The target is a GNAT acetyltransferase domain-containing protein from Neptunomonas: MSSDVDYHIQPILPEQRPQLAQFYKRNQYKGKVKATDRSWIMTDINGQIVGAARLCQQAGFTLLRGVWIDKTLRGQGRGSQLLRYLNATGVLTNSYCFPYLHLESFYRRQGFVQVSLVPASLQPVLARYNRCDEQVLLMSLVS

The starting design is a 64-residue minibinder: NHEEDFEAVLEEVVKENKKNFTGRQFFEIFMALEDEDELETMTIDQKRVYIRKFFAKWKVDYNQ

Modelled complex:
């Protein structure tokens, strides 16, 4: 059983973006790695990327996206470890995310809450994400 | 403007693909489109071509 001390979390360096893109691709994440993101990587003892997250700027909002853990490591608390690190550094303050409903408690543990008054520019985005099923929430960490 | 043109084209292309993707797959495609920065500077006709190609690429990707 792995331990938190076996994994290191750091802001990404520009030269590491190709490795992040490879990590996302092999783990079926379909978004792009962008130079304008603030991104973090989780590496194992061998220096391999096994987790990541992106803070993206969109229409005046900071969106937490691409919170992804290597498929071989899921169910071991690595996602929680990553979010605890980000939360502890203060970078998640005033950010938004669009989680599936079944992930609500995962984000709530880090202080995210469902947004009751959805910003006008995000209303069509949330509506679009819920077209077939109402499975997606808008949450924020606004203090 | 970009947002109006994008929404109009997306609605059109979603209709064309209604039976090609599950709701979860549409959600993933919509999120991936947020990373396509080039769309902001495209005309409505350019957006149509780009977004149709984007959906076609994902149809192939999901079938592998």
């Amino acid at each position: 059983m792995s331990s938190d001390v076996d994994y290191h979390i750091q802001p990404i360096l520009p030269e590491q973006r190709p490795q992040l893109a490879q990590f996302y691709k092999r783990n079926q994440y379909k978004g792009k790695v962008k130079a304008t993101d603030r991104s973090w990587i989780m590496t194992d003892i061998n220096g391999q990327i096994v987790g990541a997250a992106r803070l993206c700027q969109q229409a005046g909002f900071t969106l937490l996206r691409g919170v992804w853990i290597d498929k071989t490591l899921r169910g071991q608390g690595r996602g929680s470890q990553l979010l605890r690190y980000l939360n502890a550094t203060g970078v998640l303050t005033n950010s938004y995310c669009f989680p599936y409903l079944h992930l609500e408690s995962f984000y709530r543990r880090q202080g995210f809450v469902q947004v009751s008054l959805v910003p006008a520019s995000l209303q069509p985005v949330l509506a679009r994400y819920n077209r077939c099923d109402e499975q997606v929430l808008l949450m924020s960490l606004v203090s | 403007n970009h947002e109006e043109d994008f929404e109009a084209v997306l609605e059109e292309v979603v209709k064309e693909n209604k039976k090609n993707f599950t709701g979860r797959q549409f959600f993933e495609i919509f999120m991936a489109l947020e990373d396509e920065d080039e769309l902001e500077t495209m005309t409505i006709d350019q957006k149509r071509v780009y977004i149709r190609k984007f959906f076609a690429k994902w149809k192939v990707d999901y079938n592998q």

The site is rich in positive charge, with target K30, K32 and K34 on a loop, R54 and R65 on strands, and R128 on a helix. Target Y100, Y129, C132 and V136 add aromatic and nonpolar surface. All structures and shifts in binding described here come from computation, not experiment. Each variant is built on the incumbent, the best design so far, and compared with it.

## Variant 1: E7D, W58Y

Binder E7, in helix 1, forms a salt bridge with target R128, while W58, in helix 4, lies against target K30. What follows when E7D and W58Y make both smaller?

Prediction: The variant ranks higher and becomes the incumbent. Both contacts survive, and binder E3, F26 and F27 gain contacts with target R128, C132 and E134, respectively. The binder may settle more closely, though neither change can be credited alone.

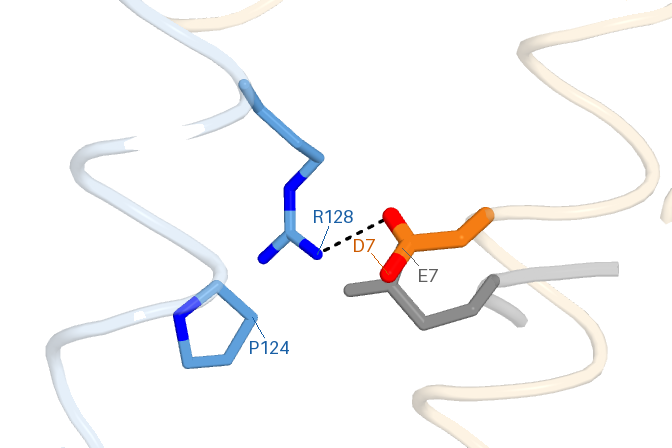
E7D beside target P124 and R128, with the old side chain gray, the new one orange and target residues blue. These views use one predicted model apiece and draw its polar contacts as dashes; some don't hold up in repeat predictions, and the text doesn't count them.

## Variant 2: D37Q

Binder D37, in helix 3, pairs with the charge of target K34. How does the neutral amide of D37Q compare?

Prediction: The change is computed to be unfavorable. Q37 touches K34 without a salt bridge, and helix 2 loses some packing, suggesting that the longer side chain disturbs the fit.

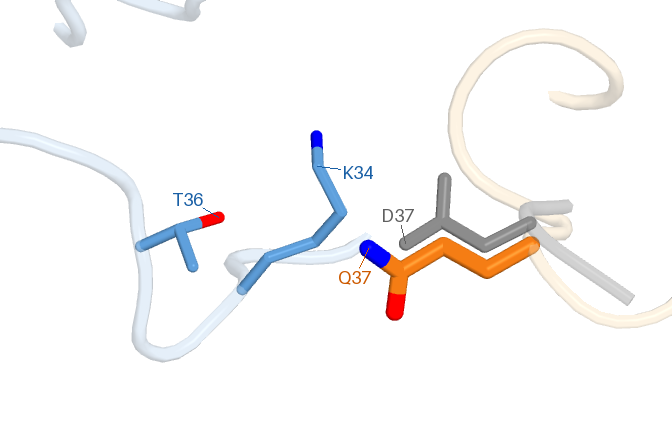
D37Q near target K34 and T36.

## Variant 3: D37E

What if D37E lengthens that same partner of target K34 but keeps its charge?

Prediction: It ranks lower. E37 also meets the lysine without bridging to it, so charge apparently cannot make up for the added length.

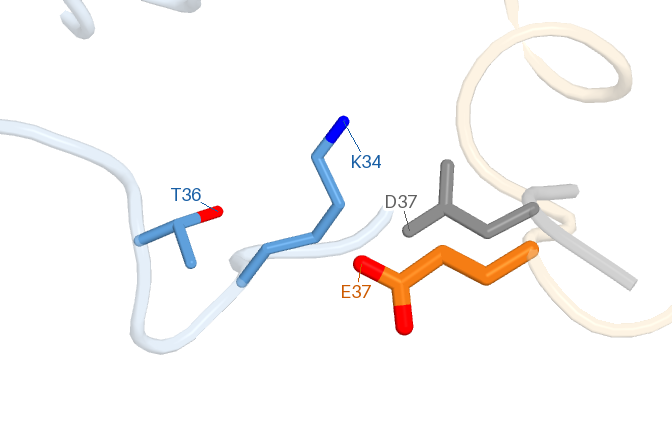
D37E near target K34 and T36.

## Variant 4: G23F, Y58D

Binder G23, in helix 2, grazes target C132 and E134, and binder Y58 rests on target K30. What happens when G23F adds a ring and Y58D trades one for an acid?

Prediction: Predicted affinity falls sharply, and the binder cannot be placed reliably. Crowding at position 23 is plausible, but there are no dependable contacts to confirm it.

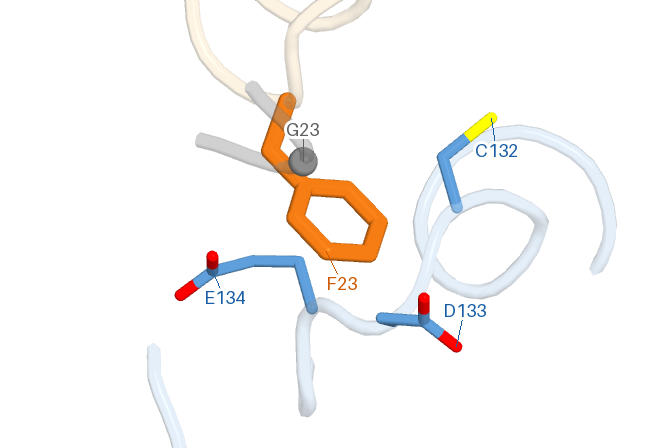
G23F laid onto the incumbent's pose, beside target C132, D133 and E134.

## Variant 5: F6G, E36R

Binder F6, in helix 1, leans on target R128, and the binder's loop residue E36 bridges to target K32. How do F6G and the charge reversal E36R fare together?

Prediction: The pair ranks lower. G6 loses hold of the target, binder E3 loses its bridge to R128, and R36 brings positive charge close to K32. Either change could be responsible, and glycine may also loosen the helix.

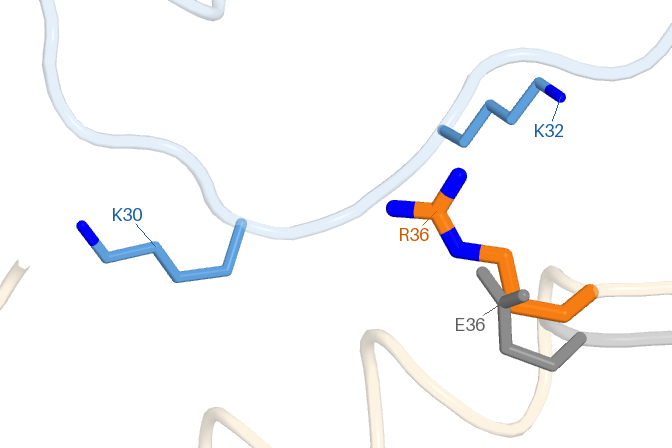
E36R beside target K30 and K32.

## Variant 6: D35Q, E36Q

Binder D35, in helix 2, bridges to target K34, R54 and R65 and hydrogen-bonds to the backbone of target K32, whose side chain pairs with binder E36. What if D35Q and E36Q turn both acids into amides?

Prediction: This is computed to be strongly unfavorable. Q35 keeps the backbone bond, but the salt bridges at both positions vanish. An amide probably cannot replace an acid within this cluster of positive charges.

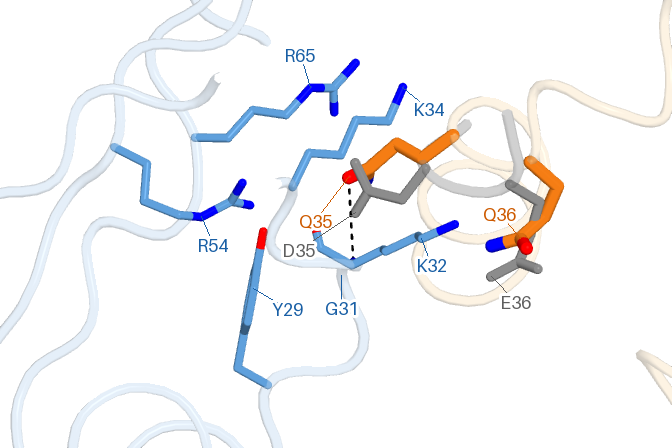
D35Q and E36Q among target K32, K34, R54 and R65.

## Variant 7: F6D, D7Q

Target R128 meets both the ring of binder F6 and the charge of D7. What comes of moving the acid one position with F6D and D7Q?

Prediction: Predicted affinity falls. D6 finds no lasting partner, Q7 only brushes target P124, and binder E3 also lets go of R128. The arginine seems to need suitably placed partners, beyond mere charge nearby.

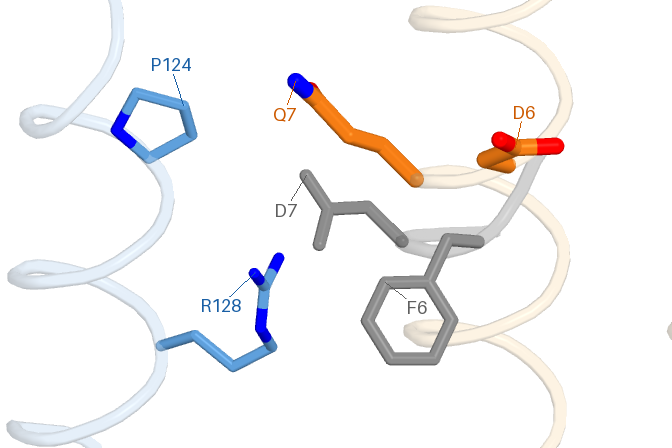
F6D and D7Q beside target P124 and R128.

## Variant 8: Y58T

Binder Y58 lays its ring against target K30. Where does the much smaller Y58T rank?

Prediction: It ranks about level, so the incumbent stays. T58 leaves the target, while binder V14 reaches target C132 and binder E28 hydrogen-bonds to target Y100. The ring appears dispensable, perhaps because contacts rearrange elsewhere.

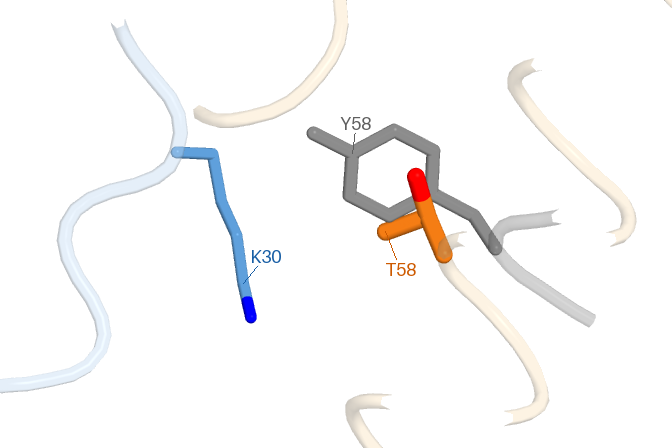
Y58T beside target K30.

## Variant 9: F26W, E34I

In helix 2, binder F26 touches target C132, while binder E34 hydrogen-bonds to target Q58, bridges to R128 and lies against V125 and Y129. What do the bulkier F26W and nonpolar E34I do?

Prediction: The variant ranks far lower, and its position on the target is uncertain. An oversized ring or lost polar contacts could be the cause, but the two cannot be separated here.

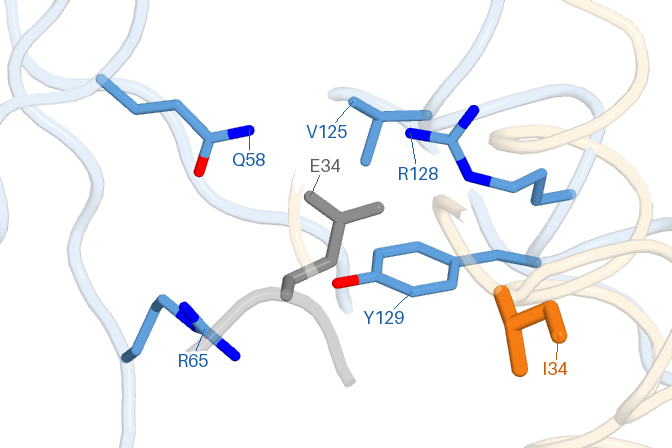
E34I laid onto the incumbent's pose, among target Q58, R65, V125, R128 and Y129.

## Variant 10: E3M, M31Q

Binder E3 bridges to target R128. Binder M31, in helix 2, touches target Y29 and Y129 and bonds through its backbone to R65. How do E3M and M31Q compare?

Prediction: Predicted affinity holds about steady, and neither change is kept. M3 disengages, but Q31 retains the backbone bond and the Y129 contact, which may be why it can stand in for methionine.

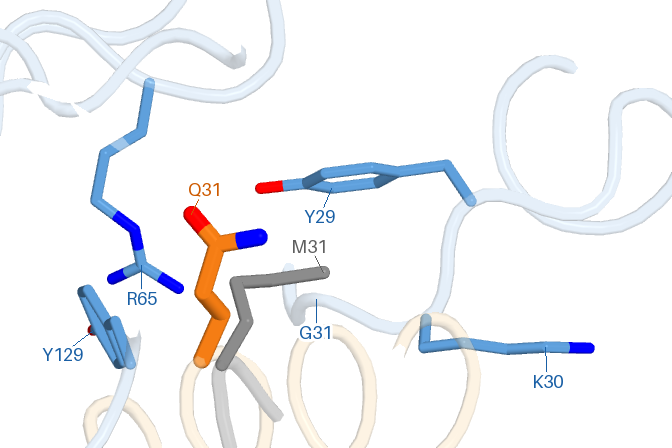
M31Q among target Y29, R65 and Y129.

## Variant 11: F27V

Binder F27, in helix 2, sits among target Y100, Y129, E134 and V136. What happens when F27V shrinks it?

Prediction: Predicted affinity rises, making this the incumbent. V27 keeps those neighbors except V136. No new contact explains the gain, though a compact side chain may fit with less strain.

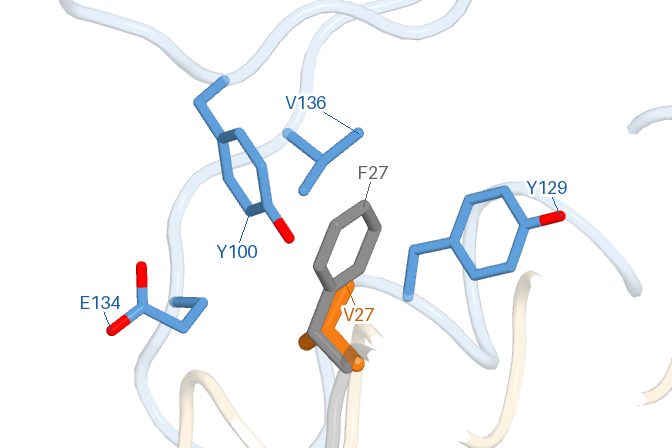
F27V among target Y100, Y129, E134 and V136.

## Variant 12: G23R, D37K

Binder G23 skims target C132 and E134, and binder D37 pairs with target K34. What if G23R and D37K make both positive?

Prediction: The combination is computed to be unfavorable. R23 gains a salt bridge to target D133, but K37 now lies against a fellow lysine, K34. Repulsion there, or bulk at position 23, may outweigh the gain.

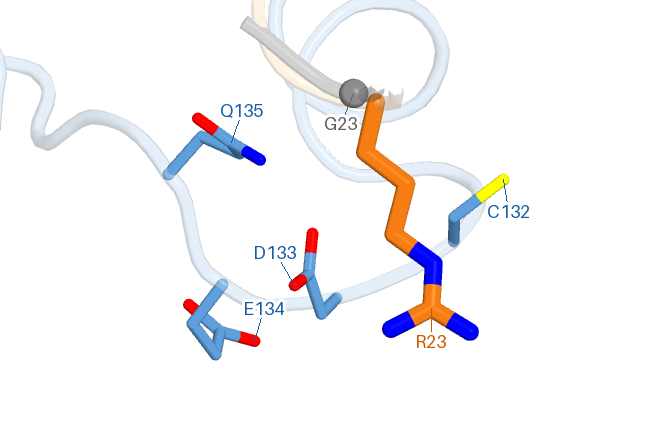
G23R beside target C132, D133, E134 and Q135.

## Variant 13: E36R

Binder E36 still bridges to target K32. What does E36R do by itself?

Prediction: It is computed to be roughly neutral and is not kept. R36 rests against K32 without the bridge. That points to F6G as the likelier cost in variant 5, although the incumbent has since changed.

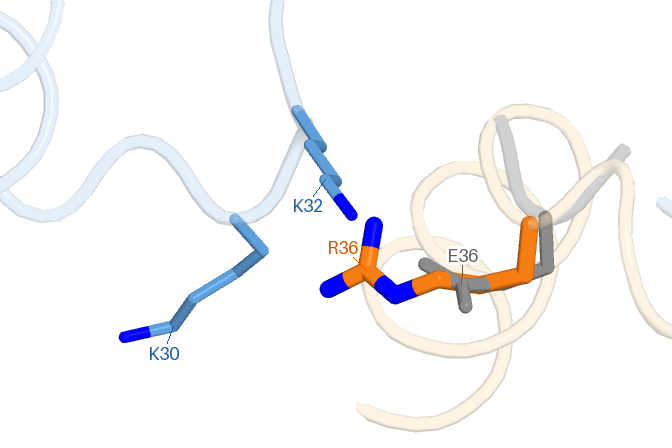
E36R near target K30 and K32.

## Variant 14: E3L, E34V

Binder E3 and E34 both pair with target R128, and E34 also bonds to target Q58. How does the site take the nonpolar E3L and E34V?

Prediction: The ranking hardly moves, and the incumbent remains. L3 disengages, while V34 nestles against target Q58 and R65, perhaps replacing polar contacts with packing. This casts suspicion on F26W in variant 9, though isoleucine may behave differently from valine.

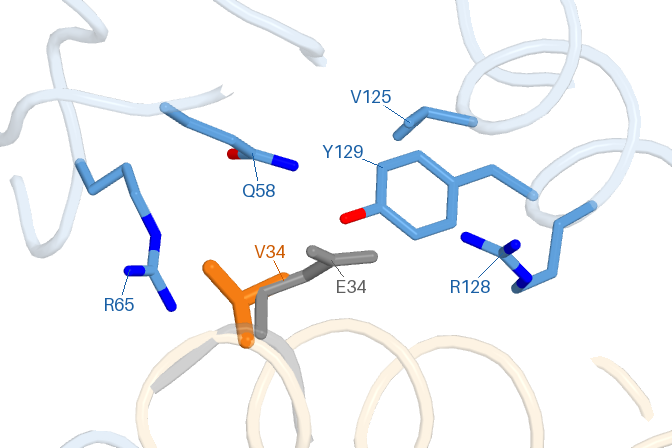
E34V among target Q58, R65, R128 and Y129.

## Variant 15: E36D, D37A

Binder E36 and D37 bridge to target K32 and K34, respectively. What follows when E36D and D37A shorten both?

Prediction: Predicted affinity is about unchanged, and the pair is set aside. Both bridges go, while binder D7 gains one to target R131 and binder E34 to target R65. Position 37 may tolerate a small side chain more readily than a long one.

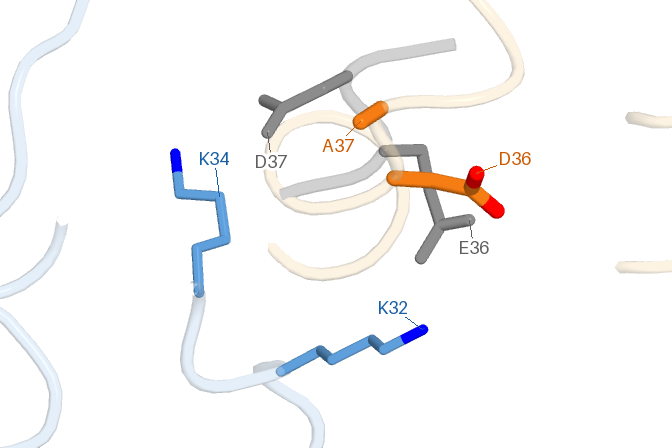
E36D and D37A beside target K32 and K34.

## Variant 16: F26V, D35Q

Binder F26 meets target C132, and binder D35 now bridges to target R54, touches K34 and bonds to the K32 backbone. Where do F26V and D35Q leave the design?

Prediction: It ranks far lower. V26 still reaches C132, whereas Q35 makes only glancing contact with the basic cluster. Together with variant 6, this implicates the loss of D35, though neither variant isolates it.

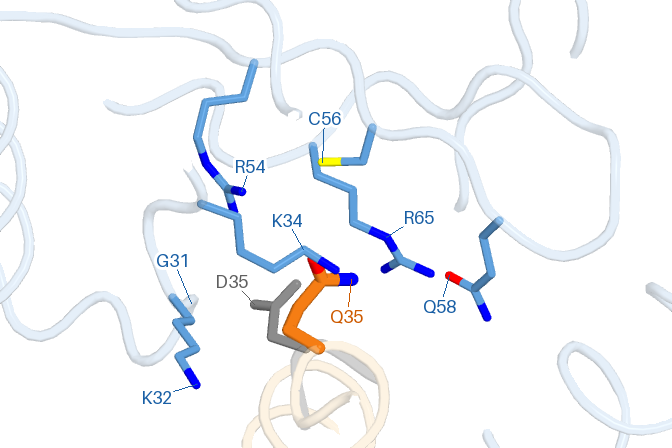
D35Q among target K32, K34, R54 and R65.

## Variant 17: E36T, Y58A

Binder E36 pairs with target K32, while binder Y58 lies along target K30 and hydrogen-bonds to its backbone. What is the effect of trimming both with E36T and Y58A?

Prediction: The pair is computed to be favorable and gives the new incumbent. Both positions largely withdraw, while binder V14, R24 and V27 gain contacts with target C132, H102 and V136, respectively. Less bulk by the lysine loop may let the binder seat better elsewhere.

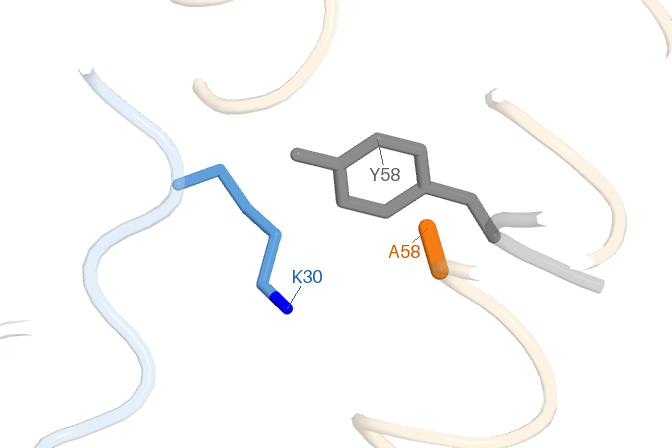
Y58A beside target K30.

## Variant 18: G23Y, R24S

Binder G23 lightly contacts target C132 and E134. Its neighbor R24 bridges to target E134, hydrogen-bonds to H102, and holds Y100 by packing and a backbone bond. What do G23Y and R24S bring?

Prediction: Predicted affinity falls. Y23 hydrogen-bonds to target N130 and the Y129 backbone, but S24 keeps only Y100, and binder V14 and F26 leave C132. The new bonds seemingly do not repay those losses.

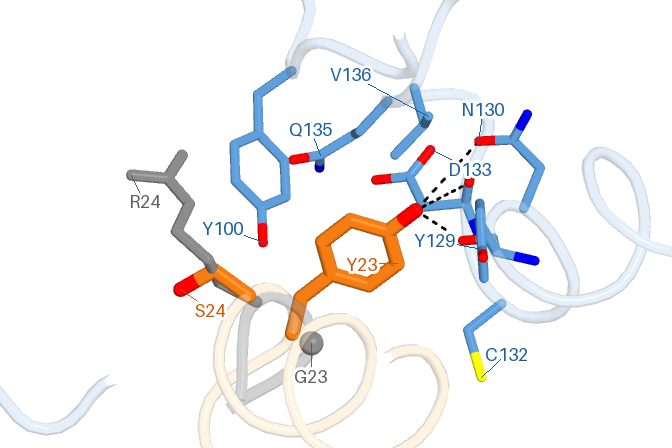
G23Y and R24S among target Y100, Y129, N130 and C132.

## Variant 19: R24L, F54D

Binder R24 engages target Y100, H102 and E134, while binder F54, in helix 4, just reaches target K30. How do R24L and F54D fare?

Prediction: The variant ranks lower. L24 retains only packing against Y100, and D54 has no stable partner on the target. Losing arginine's polar contacts probably matters, though an acid at position 54 might also unsettle the binder's fold.

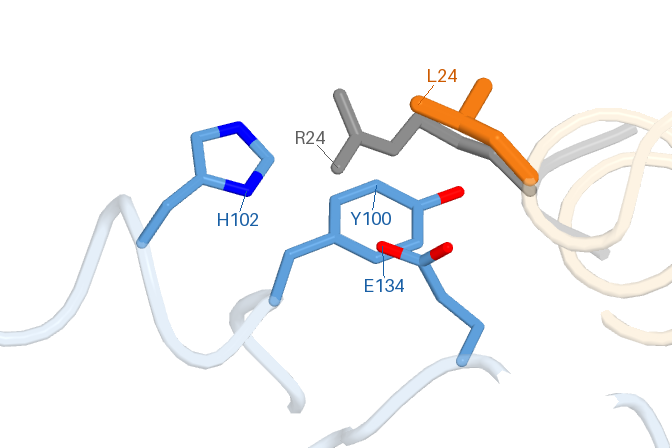
R24L beside target Y100, H102 and E134.

## What the target wants

The best design is variant 17, which carries E7D, F27V, E36T and W58A relative to the start and ranks far above it: NHEEDFDAVLEEVVKENKKNFTGRQFVEIFMALEDTDELETMTIDQKRVYIRKFFAKAKVDYNQ

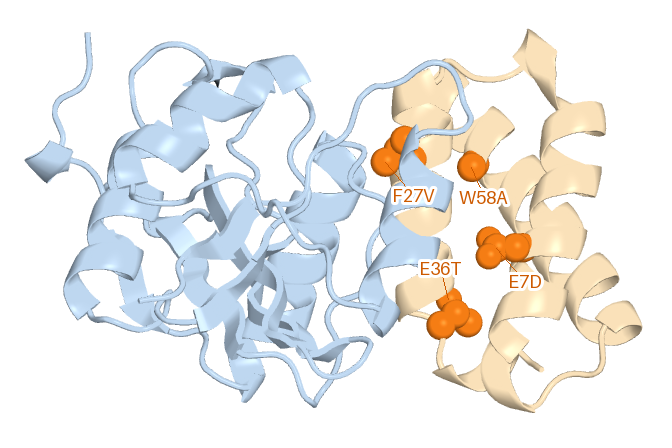
The final complex, with the target pale blue, the binder pale orange and side chains that differ from the start as orange spheres.

The predictions favor an interface built on binder helix 2. Aspartate at 35 faces the target's basic cluster around R54, and arginine at 24 reaches target Y100, H102 and E134. Compact valine is preferred to phenylalanine at 27, between target Y100 and Y129, while binder F26, F30 and M31 supply packing around target Y129 and C132. In helix 1, the favored arrangement sets a ring at 6 and a short acid at 7 against target R128.

Binder positions 3, 31, 34, 36 and 58 appear more forgiving, and small residues at 36 and 58 are favored together. The predictions argue against lengthening D37. On the less direct evidence of paired changes, they also argue against neutralizing D35, replacing R24 or F6, enlarging F26, or putting a bulky residue in place of G23.